An aspartate, the first of two that sit side by side in a loop, was the most distinctive residue of the site on this target, a bacterial DUF4383 domain-containing protein. The binder was an antibody Fv, made of the variable domains of a heavy chain (HC) and a light chain (LC). Nothing was tested at the bench, so every structure and every effect on binding described here came from computation.

Target sequence: MLRRLGYFYGGAFITGGVLGFVPGVTVDDMFLGIFMVNPLHSAMHAASGVIFLLASTLGAGAARLWFQIFGAVYAALAAMGFWVGNGMILNCITNNWNDSWGHAGLALSMLVIGFATAKPAALARA

Starting binder: VH: EVQLVESGGGLVQPGGSLRLSCAASGFDIDDYYIHWVRQAPGKGLEWVARIHAKYGSIRYADSVKGRFTISADTSKNTAYLQMNSLRAEDTAVYYCSRQSVEEGYGMDVWGQGTLVTVSS VL: DIQMTQSPSSLSASVGDRVTITCRASQDILDLLAWYQQKPGKAPKLLIYSADTLQSGVPSRFSGSRSGTDFTLTISSLQPEDFATYYCQQDLLDAKTFGQGTKVEIK

Predicted complex (target, then binder):
């Protein structure tokens, strides 16, 4: 299950990131008419997707780790996004209120997958 | 009342520089794209540049890239077009206009234009 | 860049005539096209956005339509104040290219 979810999130992140560069899907920096994006924002989604794919090919343990890592990273992006509102996170990543909610939802889902499915035996030996 | 007013046009020699201003009233310029569009005497409209100050989005036409710089000062609610290395073909009336970030909206407010003449 | 080709370049018509101006995009631009009216010595005025949506305050005799990459501005009954040059403009790409314009003269 965990590797399949990793492939699914990988594909979804890559697709969303790539579509952020496609005229018509993104018009005047507005992705799907809902999310403000810029090249760095879209590239970060694509890079996240590549990492999910690679982690999933390495195994369920790697996939779990990266669900945990990206869950934390996107939670931080959501928190900074809610603080900034409509504007730029760290002066480099575009954000609107819809982006912040989207990042929060993604973060929650990835944290649930990464921790609710964690295998205690691998972590407990330490 | 929603309004844009351009200023700073005039006569300048080739190779010279000029800065145009686009002062906005009735709305906050960092909530919209602000465009510069020019029209040479007797010719059609040519898009020049755009800025969205809040999102840091800037684009230029190929004909002015490297020579013109668009900027905004949100504290003065004013956009600027710094024009360097001016050429005779830059002679035009320069308009500023605004456009909503929402998909499909046009440039709904325009200034009256300011004339730039580049001549020896 | 997307090229916008308008036709005709100019036309003469009488008050009350139905006038049709066309604009062809060099590639698919969805419905992302605007029409502007410009009178001599004046700034352009937005008439229609999203191919067929009338801007607030624009008379209902103006209408827009789309068929693929072909867009049409129609004035159902030409009025003396409609003497102007009309421009289409693609709104898909960041570089907001304009058509070359269509001058409407009243006989």
């Amino acid at each position: 299950m965990l590797r399949r979810l990793g492939y699914f999130y990988g594909g979804a992140f890559i697709t969303g990131g790539v579509l952020g560069f496609v005229p018509g899907v993104t018009v005047d920096d507005m992705f799907l008419g809902i999310f403000m994006v810029n090249p760095l924002h879209s590239a970060m989604h694509a890079a996240s997707g590549v990492i999910f794919l690679l982690a999933s090919t390495l195994g369920a343990g790697a996939a779990r780790l990266w669900f945990q890592i990206f869950g934390a990273v996107y939670a931080a992006l959501a928190a900074m996004g809610f603080w900034v509102g409509n504007g730029m996170i760290l002066n480099c990543i575009t954000n609107n209120w819809n982006d912040s909610w989207g990042h929060a939802g993604l973060a929650l889902s990835m944290l649930v997958i990464g921790f609710a499915t964690a295998k205690p035996a691998a972590l407990a030996r330490a | 009342e929603v309004q844009l007013v351009e200023s700073g046009g005039g006569l300048v020699q080739p190779g010279g520089s000029l800065r145009l201003s686009c002062a906005a009233s009735g709305f906050d310029i960092d909530d919209y794209y602000i465009h510069w569009v020019r029209q040479a005497p007797g010719k059609g409209l040519e898009w020049v540049a755009r800025i969205h100050a809040k999102y840091g989005s800037i684009r230029y036409a190929d004909s002015v890239k490297g020579r013109f710089t668009i900027s905004a000062d949100t504290s003065k609610n004013t956009a600027y077009l710094q024009m360097n290395s001016l050429r005779a073909e830059d002679t035009a009336v320069y308009y500023c206009s605004r456009q909503s970030v929402e998909e499909g909206y046009g440039m709904d407010v325009w200034g009256q234009g300011t004339l730039v003449t580049v001549s020896s | 860049d997307i090229q916008m080709t308008q036709s005709p370049s100019s036309l003469s018509a009488s008050v009350g005539d139905r006038v049709t101006i066309t604009c062809r995009a060099s590639q698919d631009i969805l419905d992302l096209l605007a029409w502007y009216q410009q009178k001599p010595g004046k700034a352009p005025k937005l008439l229609i956005y999203s191919a067929d949506t009338l801007q607030s305050g624009v008379p209902s005799r103006f209408s827009g339509s789309r068929s693929g990459t072909d867009f049409t501005l129609t004035i159902s009954s030409l009025q003396p104040e409609d003497f102007a040059t009309y421009y289409c403009q693609q709104d898909l790409l960041d570089a907001k290219t304009f058509g070359q314009g269509t001058k409407v003269e009243i006989k």

Numbering runs sequentially along each chain, with no antibody scheme; residues marked HC or LC are the binder's, and all others are the target's. At the start, the acidic pair Asp28 and Asp29 formed salt bridges with HC Arg50, while LC Lys96 paired with Asp28 and HC Arg59 with Asp29. CDR-H2 also lay against a patch made of Met36, Asn86, Gly87 and Thr94. Each variant was built from, and compared with, the best design so far, called the template.

The first variant had arginine in place of HC Lys54, and its predicted binding tied with the template's. In CDR-H2, the lysine had rested against Asn86 and Gly87. Arginine did the same and added a hydrogen bond to the backbone of Asn86. Both side chains are long and positive, and the extra bond may have done little more than replace one with water. The edit was not kept.

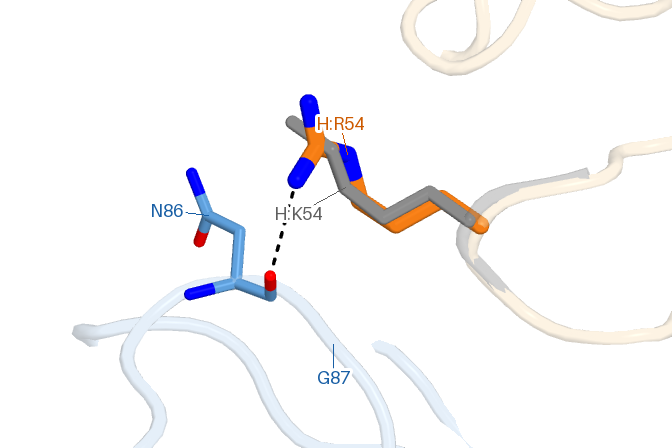
Arginine in place of HC Lys54, near Asn86 and Gly87, with the old side chain in gray, the new one in orange and target residues in blue. The close-ups each come from a single predicted structure, whose polar contacts are dashed; a bond that most other predictions lack is treated as absent in the text.

Introducing serine in place of LC Asp91 raised the predicted affinity. This CDR-L3 aspartate had held its negative charge close to that of Asp28. Serine only grazed Val27 and Asp28, while HC Gln99 gained a hydrogen bond to Asp28. Since the serine itself offered so little contact, the benefit probably came from relieving repulsion and letting a better partner reach the target's carboxylate. This variant became the template.

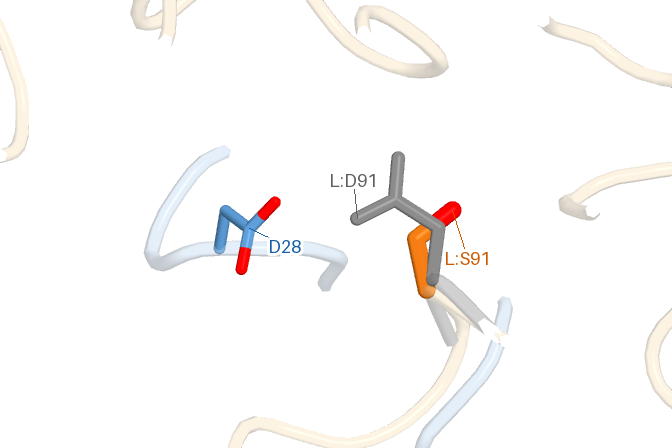
Serine in place of LC Asp91, beside Asp28.

With methionine in place of both HC Tyr55 and LC Leu30, the computed effect on binding was unfavorable. At the CDR-H2 position, methionine touched Met36, Asn86, Gly87 and Thr94, just as tyrosine had, and in CDR-L1 it met Gly24, as leucine had. The contacts therefore did not explain the loss. A flexible chain may fill a patch less well than a flat ring, but either edit could have been responsible, and both were dropped.

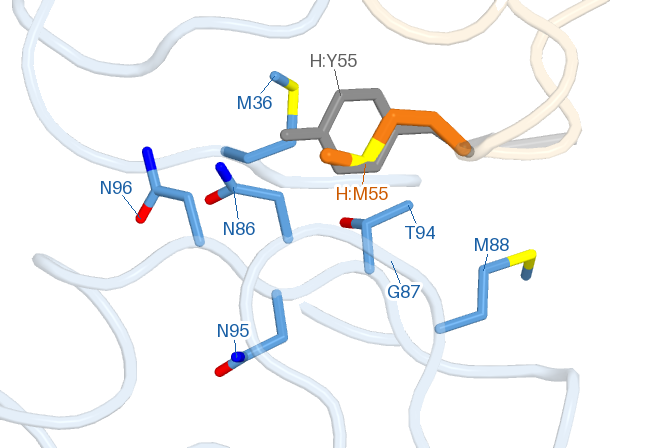
Methionine in place of HC Tyr55, with Met36, Asn86, Gly87, Met88, Thr94, Asn95 and Asn96.

Under tyrosine in place of HC Glu102, the modelled affinity hardly moved. The glutamate, in CDR-H3, had made no lasting contact with the target, whereas tyrosine leaned on Met30 and hydrogen-bonded to Asn96. Aromatic rings often pair well with methionine, yet here a fuller interface was not a better one. The template stayed as it was.

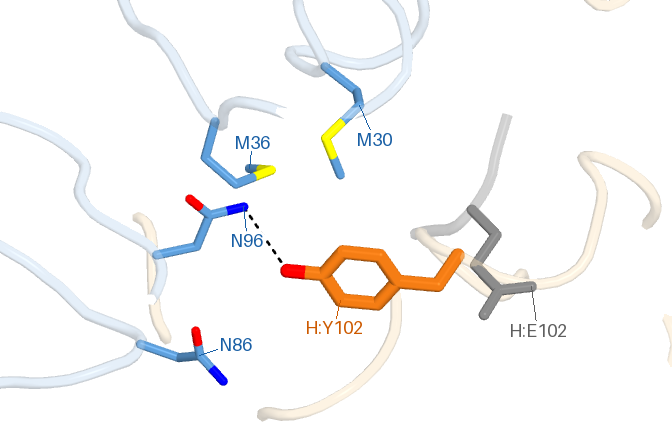
Tyrosine in place of HC Glu102, with Met30, Met36, Asn86 and Asn96.

The sequence with histidine in place of HC Tyr55 was predicted to bind far more loosely. Histidine kept the contacts with Met36, Gly87 and Thr94 but no longer reached Asn86. Its ring is smaller and more polar than tyrosine's, so it presumably covered the patch less well and cost more to take out of water. As the only edit in this discarded variant, it showed that the position was sensitive in its own right.

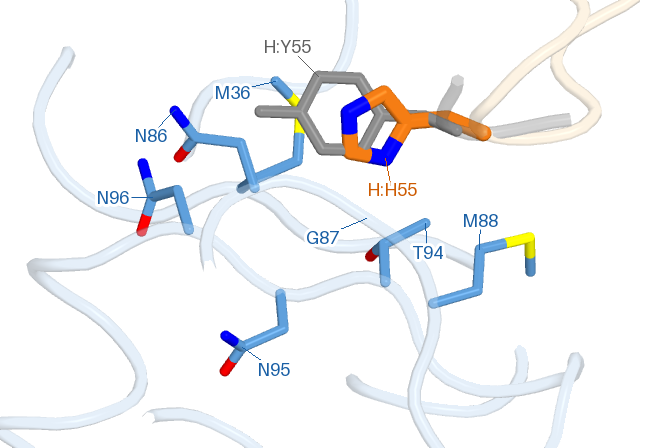
Histidine in place of HC Tyr55, with Met36, Asn86, Gly87, Met88, Thr94, Asn95 and Asn96.

Arginine in place of HC Lys54, together with glutamine in place of HC Gly56, strengthened predicted binding. The arginine again lay along Asn86 and Gly87 and bonded to the Asn86 backbone. Glycine, having no side chain, had only brushed Met88; glutamine settled against it and offered its amide to Asn91 in a hydrogen bond. The earlier tie with arginine alone pointed toward glutamine as the source of the gain, although glutamine was never tried alone and the two may have cooperated. Both edits entered the template.

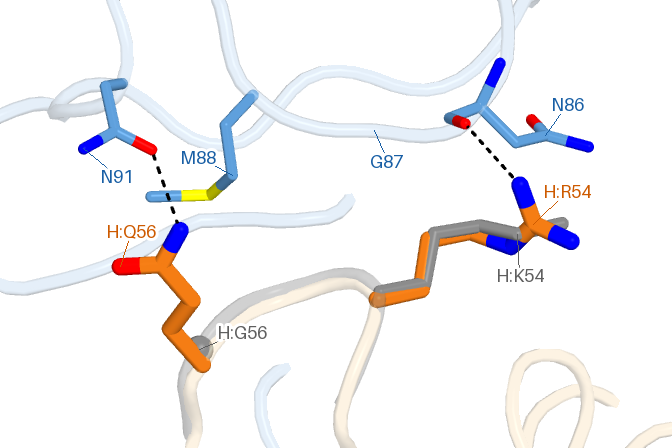
Arginine in place of HC Lys54 and glutamine in place of HC Gly56, with Asn86, Gly87, Met88 and Asn91.

When serine in place of LC Asp94 was set against the template, the predicted advantage went to the variant. This CDR-L3 aspartate had also crowded Asp28 with a like charge, and the serine hydroxyl hydrogen-bonded to Asp28 instead. Elsewhere, HC Tyr33 shifted its backbone hydrogen bond from Asp28 to Asp29, and HC Glu103 came against Gly33 and bonded to its backbone. Turning a repelling neighbor into a polar partner was the likely cause of the gain, and the edit was carried forward.

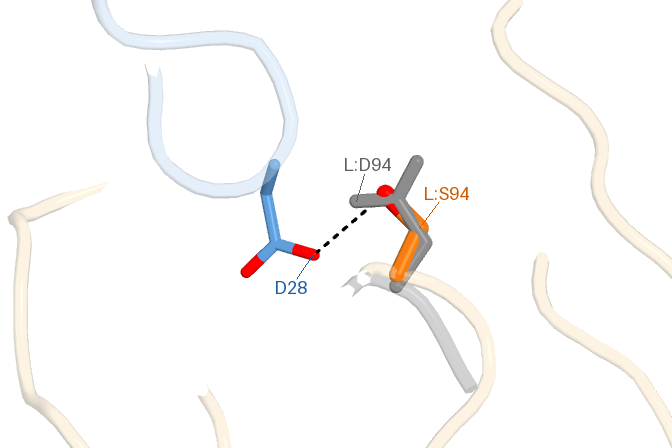
Serine in place of LC Asp94, beside Asp28.

Introducing asparagine in place of HC Tyr55 and proline in place of LC Leu93 lowered the predicted affinity sharply. The tyrosine had covered the patch around Gly87, and the leucine, in CDR-L3, had rested on Pro23. The variant could not be placed reliably on the target, so its contacts were unknown. Asparagine is small and polar, and proline restricts a loop's backbone; either might have done the damage, and neither was kept.

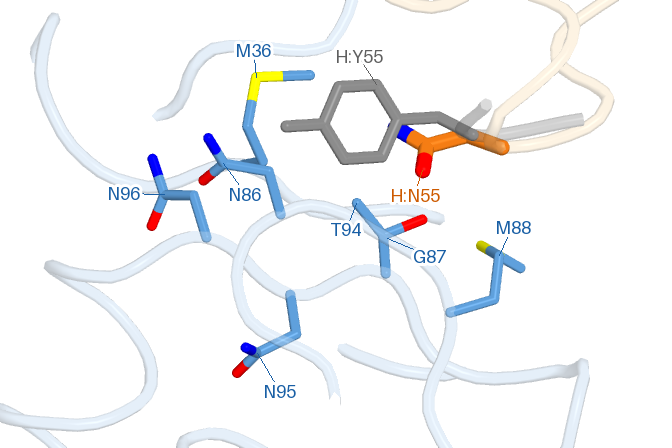
Asparagine in place of HC Tyr55, laid onto the template's pose, with Met36, Asn86, Gly87, Met88, Thr94, Asn95 and Asn96.

For phenylalanine in place of HC Tyr55, the computed effect on binding was essentially null. Phenylalanine met Met36, Asn86, Gly87 and Thr94, as tyrosine had. The two differ only by a hydroxyl, which suggested that the six-membered ring did the work here. The template retained its tyrosine.

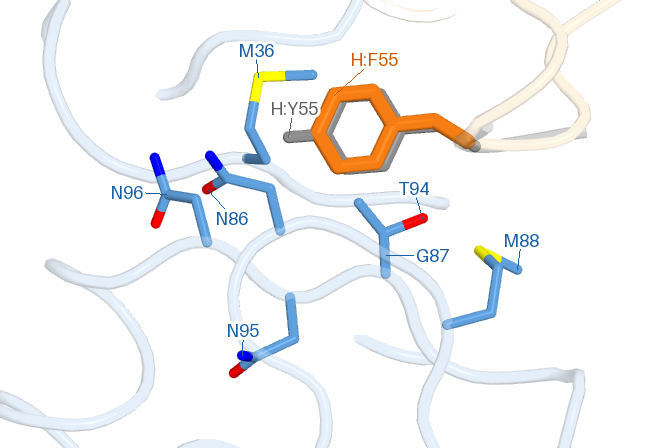
Phenylalanine in place of HC Tyr55, with Met36, Asn86, Gly87, Met88, Thr94, Asn95 and Asn96.

Under tyrosine in place of HC Glu102, now on the newer template, the modelled affinity stayed about level. Glutamate had only skimmed Met30, while tyrosine pressed against it, and HC Val101 gained contact with it too. However, HC Glu103 lost both its packing and its backbone hydrogen bond at Gly33. CDR-H3 seemed to have traded one hold for another, and the edit was left out.

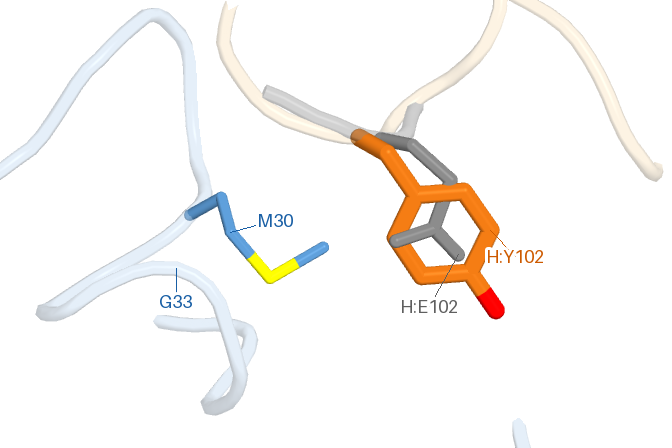
Tyrosine in place of HC Glu102, with Met30 and Gly33.

The sequence carrying glutamate in place of HC Ser57 was expected to bind much more loosely. The serine, in CDR-H2, had hydrogen-bonded to Asp29. No trustworthy arrangement emerged for the variant, so the explanation rested on chemistry: a small donor had given way to a longer, negative side chain that would probably repel Asp29. The serine stayed.

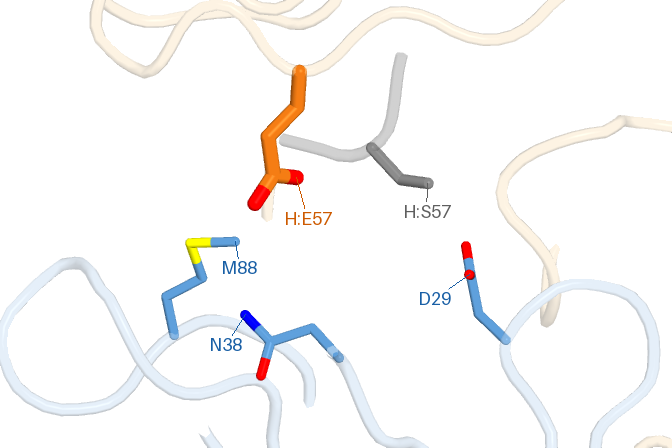
Glutamate in place of HC Ser57, with Asp29, Asn38 and Met88.

Glycine in place of HC Tyr33, with lysine in place of HC Arg50, greatly weakened predicted binding. The CDR-H1 tyrosine had lain against both aspartates and hydrogen-bonded to the side chain and backbone of Asp29; glycine made no stable contact. In CDR-H2, arginine had bridged Asp28 and Asp29, but lysine, lacking the broad guanidinium group, paired only with Asp28. HC Glu103 also lost Val27 and Gly33. A regained salt bridge from HC Arg59 to Asp29 and new contacts from HC Tyr105 to Val27 and Asp28 did not compensate. The loss could not be divided between the edits, and both were rejected.

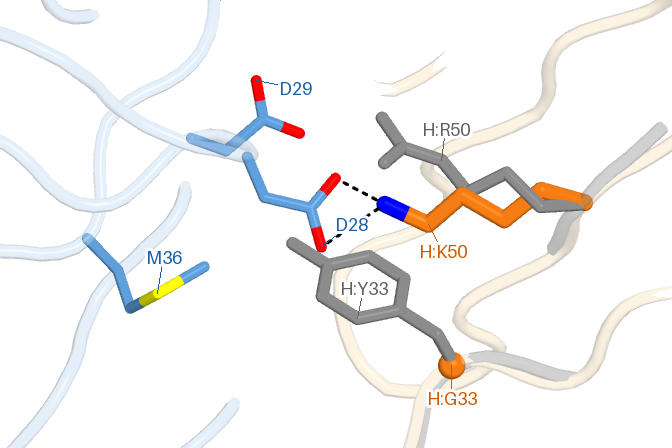
Glycine in place of HC Tyr33 and lysine in place of HC Arg50, with Asp28, Asp29 and Met36.

Tyrosine in place of both HC Glu102 and LC Leu92, compared with the template, gave a predicted tie. In CDR-L3, leucine had touched Pro23, whereas tyrosine spread over Pro23 and Gly24 and hydrogen-bonded to the Pro23 backbone. The HC tyrosine again lay on Met30, and HC Glu103 again let go of Gly33. The added contacts brought no clear return, so neither edit was adopted.

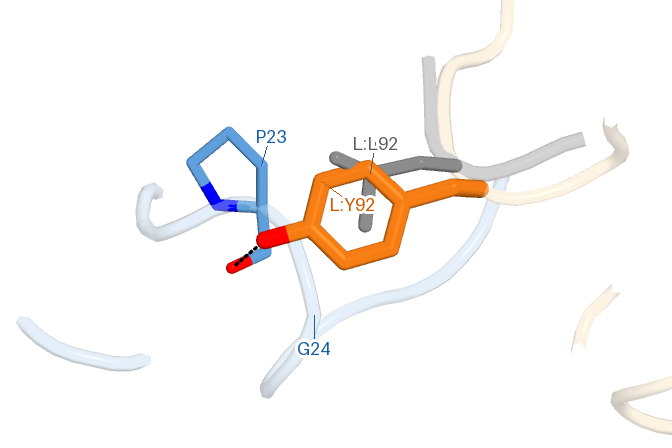
Tyrosine in place of LC Leu92, with Pro23 and Gly24.

Introducing isoleucine in place of HC Tyr55 reduced the predicted affinity. Isoleucine kept Met36 and Gly87 and touched Asp29, but gave up Asn86 and Thr94. HC Val101 picked up Met36, while HC Gln99 lost its hydrogen bond to Asp28. Hydrophobicity alone appeared insufficient, since a short, branched side chain could not span the patch as the ring had. The edit was discarded.

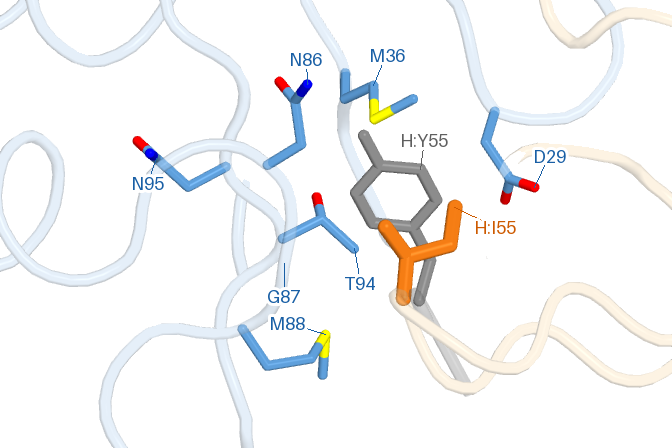
Isoleucine in place of HC Tyr55, with Asp29, Met36, Asn86, Gly87, Met88, Thr94 and Asn95.

The best design overall thus carried serine in place of LC Asp91 and LC Asp94, arginine in place of HC Lys54, and glutamine in place of HC Gly56. It was predicted to bind far better than the starting design, with a confidently modelled interface.

Final binder: VH: EVQLVESGGGLVQPGGSLRLSCAASGFDIDDYYIHWVRQAPGKGLEWVARIHARYQSIRYADSVKGRFTISADTSKNTAYLQMNSLRAEDTAVYYCSRQSVEEGYGMDVWGQGTLVTVSS VL: DIQMTQSPSSLSASVGDRVTITCRASQDILDLLAWYQQKPGKAPKLLIYSADTLQSGVPSRFSGSRSGTDFTLTISSLQPEDFATYYCQQSLLSAKTFGQGTKVEIK

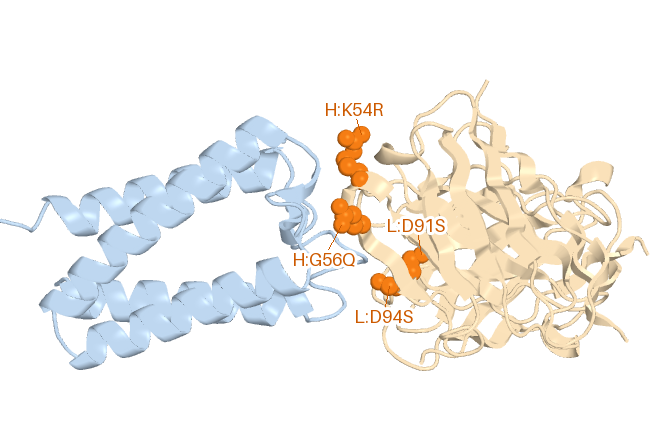
The whole final complex, with the target in pale blue, the binder in pale orange and the side chains that differ from the start as orange spheres.

The predictions favored surrounding Asp28 and Asp29 with positive charges and hydrogen-bond donors: HC Arg50 and LC Lys96 for salt bridges, and HC Tyr33, HC Ser57, HC Gln99 and LC Ser94 for hydrogen bonds, with a small neutral residue at LC 91. On the patch formed by Met36, Asn86, Gly87 and Thr94, they favored tyrosine or phenylalanine at HC 55, flanked by HC Arg54 and by HC Gln56 reaching to Met88 and Asn91. Extra aromatic contact at Met30 or Pro23 offered no clear benefit. The things to avoid were acidic side chains at LC 91, LC 94 and HC 57, a smaller, more polar or non-aromatic residue at HC 55, and giving up HC Tyr33 and HC Arg50 together.